Designing a minibinder against a DUF3224 domain-containing protein

The target, a DUF3224 domain-containing protein: MASSGEYSFTRTGFTLTETSPGVLTHVTSFEGSATEFNAPLGSLSYSQPLSEGGASSGTCTWVAKTILEDGTVLADIAHGTFERIGMELRVRIKLNHDLSDGRKLRTEGILNHADGSWTGTYVEVS

The starting binder: SRKTFPYLLLFPLSKGEDYYDFVAIDQKGDLVPVRVIVDEDGHLSIVVLEDISEETREEIKRRLQ

The two are predicted to dock like this:
């Protein structure tokens, strides 16, 4: 049976950088917990030209580390999409993850910019 | 050699030929309207907007609900 679980992150910081003329890169840091993973810590990022600033959807990348109950440290690299929904402060985020132990996960969750919470679910993809 | 700004841009307000306005979050966690300005070399600067219309203020409130 494929494993599944929940995650709950809190935004811990952010940086906005002009990575080339007219191109902005947002990086937002998070820490939190998940059902099977201890102390996940990572960053969610996306880049776009300023002329496309205001797009309600786009692509994004998650890079993180997490720790299993036995102390094993895993790297987690994910790619996917964001989409602003309903109220302007809520963003749906869907990601496909590659963990350093070979597992693949699919996640979906909601980032609420009002309080910096990002919560959702994951499933292992077999 | 990279410019950084202490804002998280949330959603657009308005734009002109050499600028784009957004609602952003500042480092204190407060929502602030900002203007992103494009200079003659294509580089960016960001300033806080202090004189926005009452209509715009009400629109921001509505979009944040």
């Amino acid at each position: 049976m494929a494993s599944s679980g929940e995650y709950s992150f809190t935004r811990t910081g952010f940086t906005l950088t002009e990575t080339s003329p007219g191109v902005l890169t947002h990086v937002t840091s998070f820490e939190g917990s998940a059902t099977e993973f201890n102390a996940p810590l990572g960053s969610l990022s996306y880049s776009q030209p300023l002329s496309e600033g205001g797009a309600s959807s786009g692509t994004c990348t998650w890079v993180a580390k997490t720790i299993l109950e036995d102390g094993t440290v895993l790297a987690d690299i994910a790619h996917g999409t964001f989409e602003r929904i309903g109220m302007e402060l809520r963003v749906r985020i869907k990601l496909n993850h590659d963990l350093s132990d070979g597992r693949k996960l699919r996640t979906e969750g909601i980032l609420n910019h009002a309080d910096g919470s990002w919560t959702g679910t994951y499933v292992e993809v077999s | 050699s990279r410019k950084t700004f202490p804002y998280l841009l949330l959603f657009p307000l308005s734009k002109g030929e050499d600028y784009y306005d957004f609602v952003a979050i500042d480092q204190k966690g407060d929502l602030v309207p900002v203007r992103v300005i494009v200079d003659e070399d294509g580089h960016l600067s960001i300033v806080v907007l202090e004189d926005i219309s009452e209509e715009t203020r009400e629109e921001i409130k509505r979009r944040l609900q």

Every structure and outcome here is a computed prediction, and none has been confirmed by experiment.

1. Within the binder, F5→L + F22→Y sharply decreases predicted affinity. In the starting design, F5 lies against target L16 and shares a backbone hydrogen bond with it, while F22 rests on target L50 and G53. One replacement removes a ring and the other adds a polar hydroxyl, but the mutant cannot be placed reliably, so the cause is unclear. The starting design remains the incumbent, the best so far.

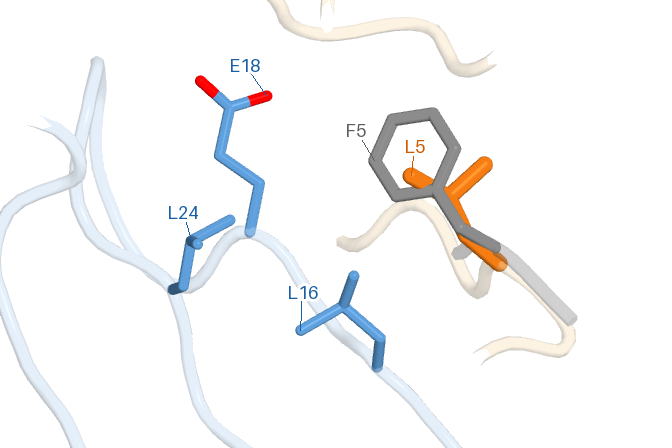
F5→L near target L16, E18 and L24, with the old side chain gray, the new one orange and target residues blue. The close-ups each come from a single predicted structure, whose polar contacts are dashed; the text counts only contacts that most of the models share.

2. With Y7→A in place, the binder is predicted to roughly match the incumbent. This loop tyrosine only grazes target F14 and L16, and alanine is similarly peripheral, which suggests the ring contributes little. The replacement is not kept.

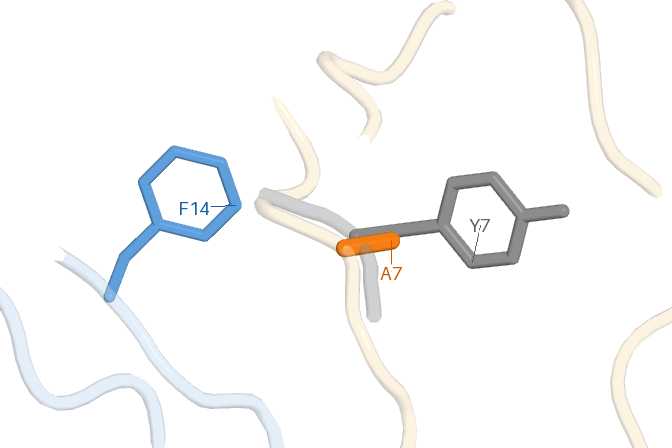
Y7→A near target F14.

3. If L10→K + Q27→I + V36→L were made, predicted binding would be badly compromised. In the binder's first strand, lysine retains leucine's contact with target H113 but brings a positive charge near target R11. Position 27 loses target F14, while L36 adds target L24. Repulsion and the lost packing may outweigh the gains.

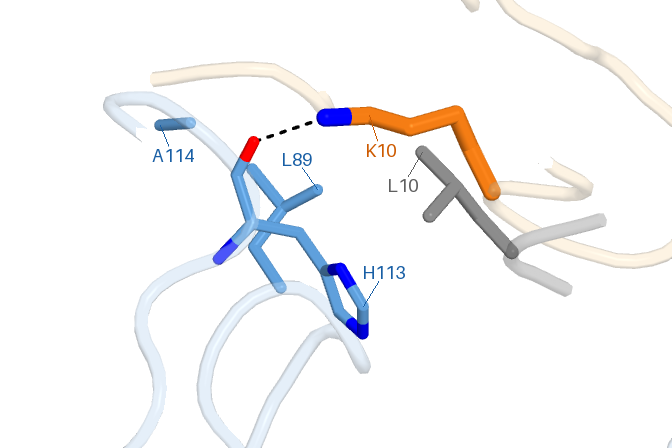
L10→K near target L89, H113 and A114.

4. The likely effect of R2→M + L44→V is that modelled binding gets stronger. Methionine in the opening loop keeps target T17 and reaches T19, plausibly suiting their methyl groups. In the fourth strand, the smaller valine gives up target G22 and L50 but retains E18 and L24. Binder K3 also gains a salt bridge to target E18. Neither replacement can be credited alone, and both enter the incumbent.

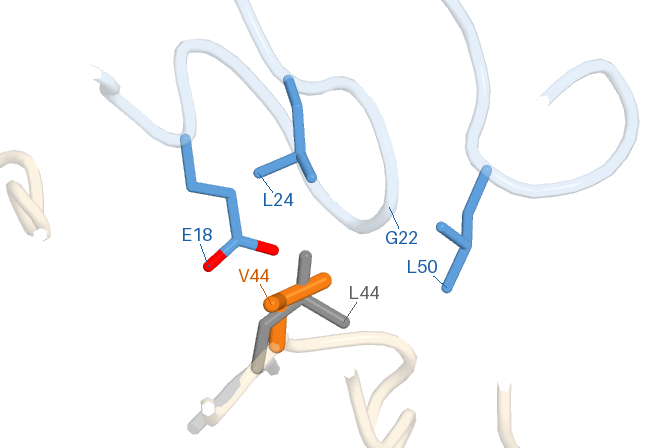
L44→V near target E18, G22, L24 and L50.

5. The M2→L + P12→Q + D18→N mutant is predicted to bind about as well as the incumbent. Leucine loses target T19, glutamine adds a hydrogen bond to the backbone of target G54, and binder position 18 makes no lasting contact either way. The loss and gain may cancel, and the incumbent stays.

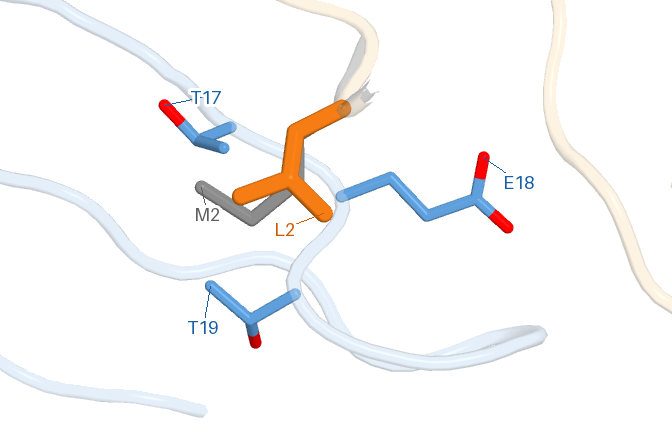
M2→L near target T17, E18 and T19.

6. In comparison to the incumbent, the binder carrying Q27→T + I46→Y shows a large loss of predicted affinity. The shorter threonine only brushes target F14, where glutamine sits against the ring. Tyrosine in the fourth strand loses isoleucine's faint contact with target L16. These modest changes do not fully explain so large a drop.

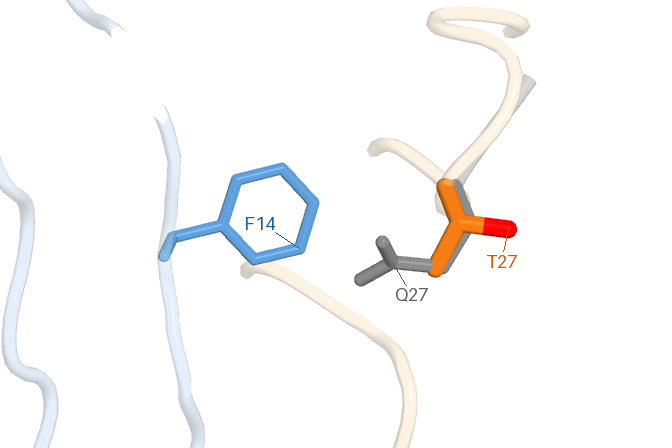
Q27→T near target F14.

7. Within the binder, L10→P + I25→L + V36→T greatly decreases computed affinity. The original strand residues meet target H113, F14 and L50, respectively. Proline lacks a backbone NH and often disrupts strands, while threonine makes a greasy contact more polar. Either could hurt, but no trustworthy bound arrangement emerges to show how.

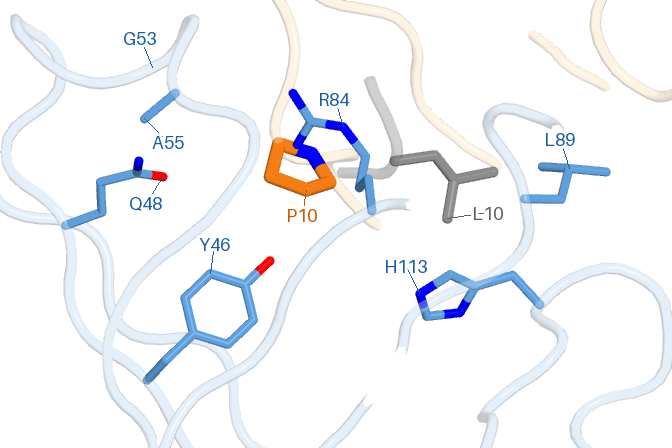
L10→P laid onto the earlier design's pose, near target Y46, R84, L89 and H113.

8. With Y20→L + I25→F + R63→Y in place, the binder is expected to underperform the incumbent. L20 still meets target L50 and G53, but binder F22 loses both, and the bulkier F25 merely skims target F14. In the helix, position 63 trades a salt bridge with target E88 for contact with M87. The cost may be spread across all three sites.

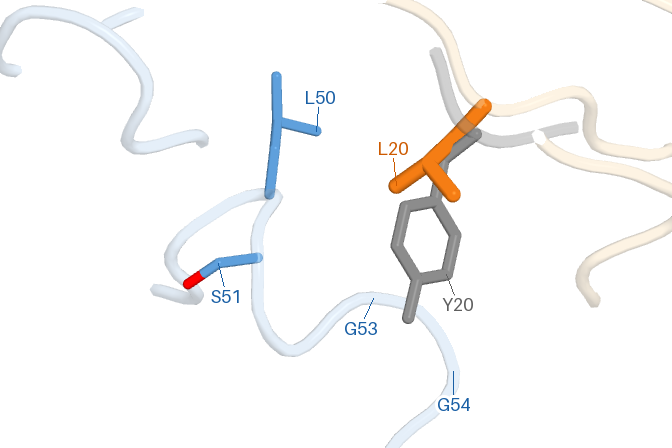
Y20→L near target L50, S51, G53 and G54.

9. If L8→F + P12→Q + H43→Y were made, predicted binding would improve. In the first strand, phenylalanine keeps target F14 and exchanges R11 for H26 and H113, ring-bearing neighbours that plausibly suit an aromatic side chain. Q12 stays on target G54, and Y43 stays on target E18 and P21, though without histidine's hydrogen bond to E18. All three replacements are carried forward, their separate contributions unknown.

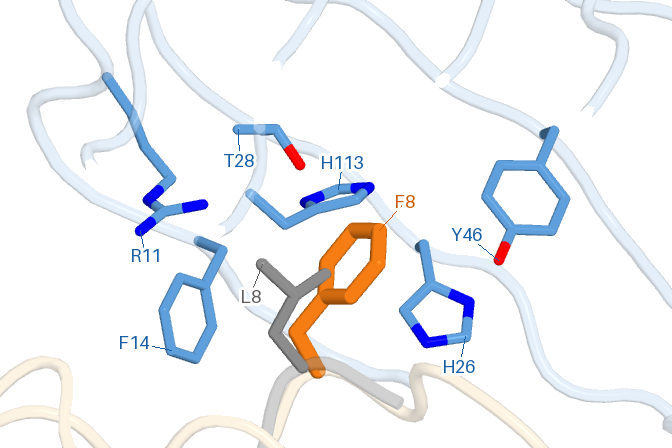
L8→F near target R11, F14, H26 and H113.

10. The likely effect of L10→Y + G42→L is that modelled binding gets weaker. Tyrosine adds packing against target R84 and a hydrogen bond to the backbone of E88, and leucine reaches target P21. However, binder I25 loses target F14. The added bulk may shift the fit, though the contacts alone do not settle it.

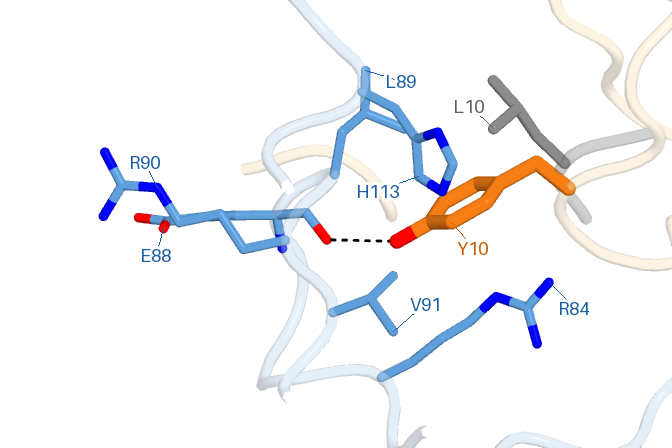
L10→Y near target R84, E88, L89 and H113.

11. The F8→L + R63→F mutant is predicted to bind worse than the incumbent. Leucine swaps target H113 for R11. Phenylalanine in the helix spreads over target M87, E88 and L89 but cannot form the salt bridge, and binder L10 and L64 both lose target L89. Either replacement could be responsible.

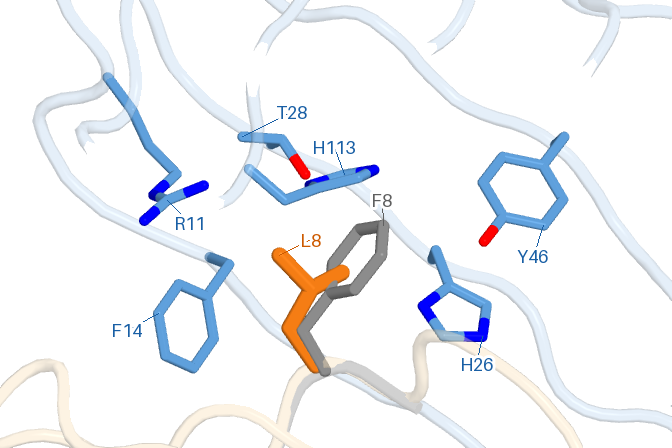
F8→L near target R11, F14, H26 and H113.

12. Compared with the incumbent, the binder carrying D41→P + V44→E shows a loss of computed affinity. V44 rests against target E18 and hydrogen-bonds to it through the backbone, whereas glutamate sets one negative charge beside another. Proline settles on target P21, but binder G42 loses its backbone bond to target G22. Repulsion and a stiffened turn are both plausible causes.

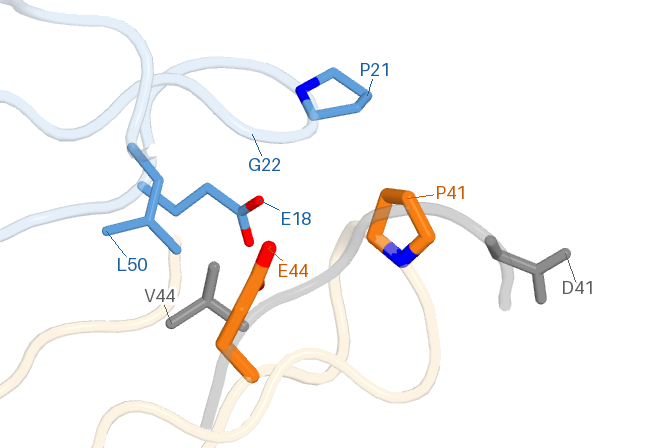
V44→E and D41→P near target E18, P21, G22 and L50.

13. Within the binder, D41→E does not appreciably alter predicted affinity. Both acidic side chains make only glancing contact with target P21, so this loop position seems to gain nothing from the extra length. The incumbent keeps D41.

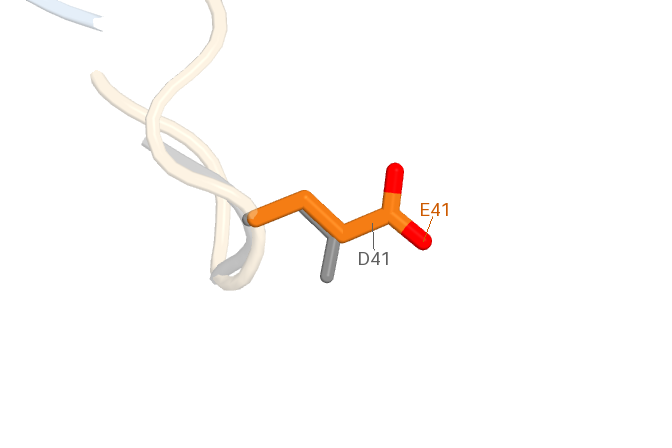
D41→E, with no target residue close enough to be drawn.

14. With R63→V in place, the binder is predicted to fall short of the incumbent. Valine still touches target E88 but has no charge to pair with it, and binder L10 loses target L89. Because this replacement comes alone, the loss traces to position 63, probably through the missing salt bridge.

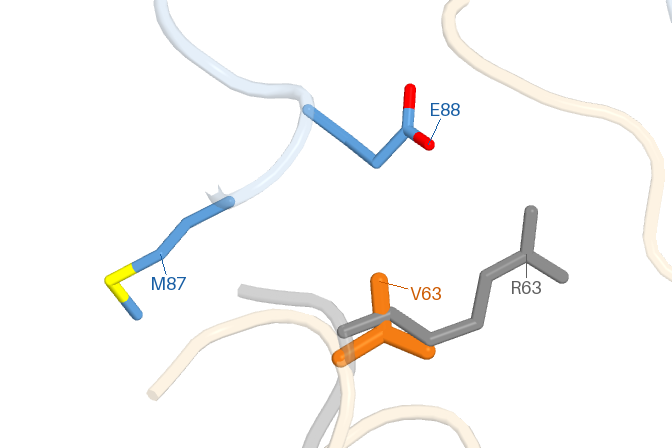
R63→V near target M87 and E88.

15. If F8→E + R63→Y were made, binding would be expected to suffer severely. Glutamate keeps target F14 and H26 but loses H113, and shielding its charge from water among those rings is probably costly. Binder L9 loses its backbone hydrogen bond to target H26. Tyrosine also removes the salt bridge to target E88, so the blame may be shared.

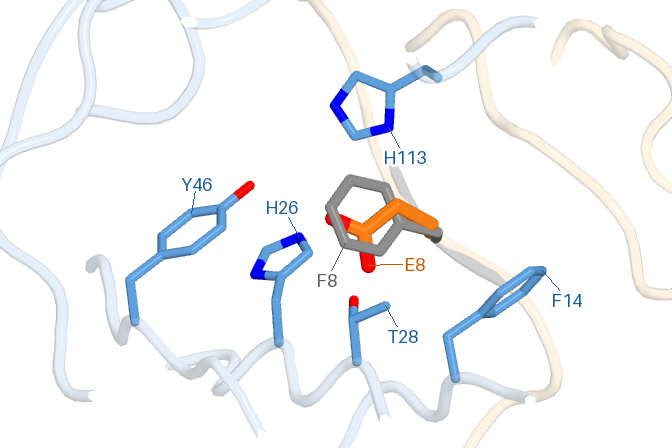
F8→E near target F14, H26, Y46 and H113.

16. The likely effect of I46→M is that modelled binding gets stronger. Isoleucine in the fourth strand hardly reaches target L16, whereas methionine lies against both L16 and L24. Its long, flexible, unbranched chain apparently reaches a hydrophobic patch that the shorter isoleucine and the rigid tyrosine of mutant 6 cannot settle into. This lone replacement earns the credit and joins the incumbent.

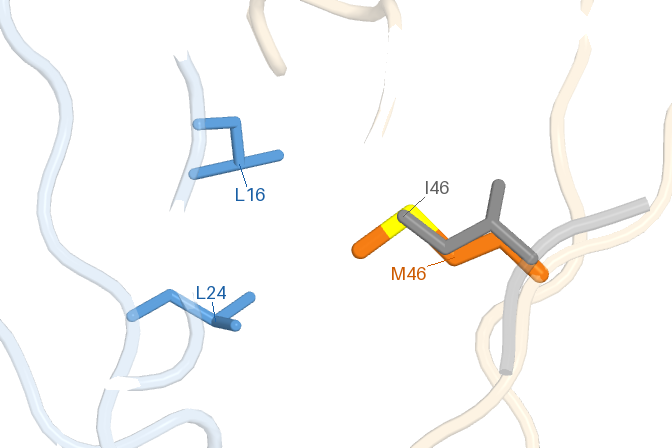
I46→M near target L16 and L24.

17. The R62→K + L64→Y mutant is predicted to bind worse than the incumbent. In the helix, lysine loses a faint contact with target M87, while tyrosine retains target L89. Between them, the unchanged R63 loses both its packing and its salt bridge with target E88, which suggests that neighbouring replacements can disturb this pairing.

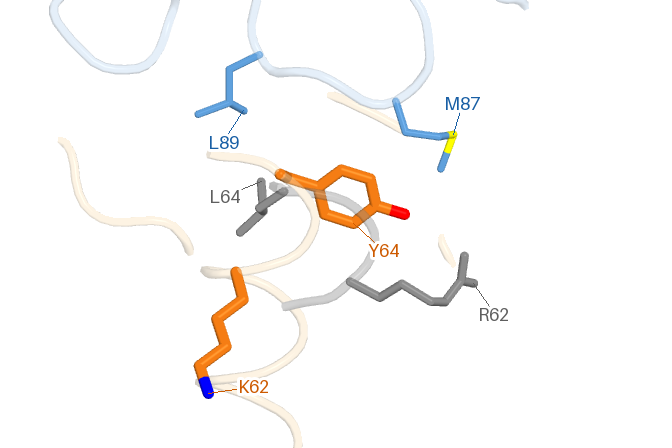
L64→Y and R62→K near target M87 and L89.

18. In comparison to the incumbent, the binder carrying K3→R + Y43→R + M46→V shows a loss of predicted affinity. R3 preserves the backbone bond to target E18, but R43 leaves target P21 and only grazes E18. Valine, probably too short, loses target L16 and L24, and binder G42 no longer bonds to target G22. The damage seems concentrated in the fourth strand.

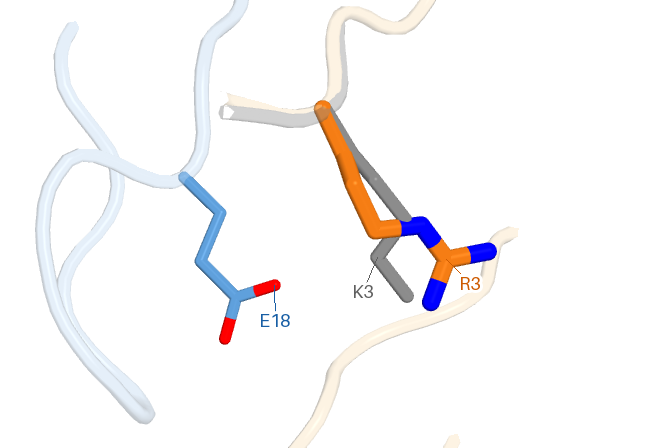
K3→R near target E18.

The best design overall is mutant 16, which carries R2→M + L8→F + P12→Q + H43→Y + L44→V + I46→M. It is predicted to bind far better than the starting binder, and its interface is modelled with confidence.

Its sequence: SMKTFPYFLLFQLSKGEDYYDFVAIDQKGDLVPVRVIVDEDGYVSMVVLEDISEETREEIKRRLQ

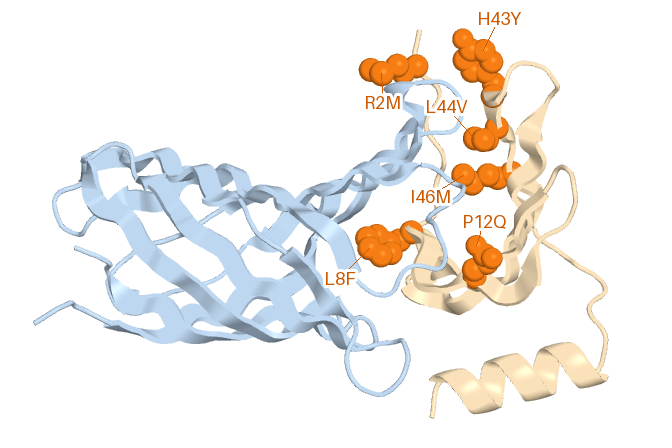
The whole final complex, with the target pale blue, the binder pale orange and side chains that differ from the start as orange spheres.

For this target, the predictions favor hydrophobic packing framed by backbone hydrogen bonds, which run from binder K3, F5, L9, L10 and G42 to target E18, L16, H26, R84 and G22, respectively. The clearest side-chain preferences come from lone replacements: a flexible methionine at binder position 46 for target L16 and L24, and a positively charged arginine at 63 for target E88.

With less certainty, because the replacements come in groups, the predictions favor aromatic rings at binder position 8, among target F14, H26 and H113, and at 43, against target E18 and P21. They also favor methionine at binder position 2 and valine at 44, along with keeping binder F5 and L10, I25 and Q27 on target F14, and binder Y20, F22 and V36 on target L50.

The changes to avoid, on the same grouped evidence, are like charges beside target R11 or E18, an acid at binder position 8, proline at 10, and helix replacements that pull R63 away from its salt bridge.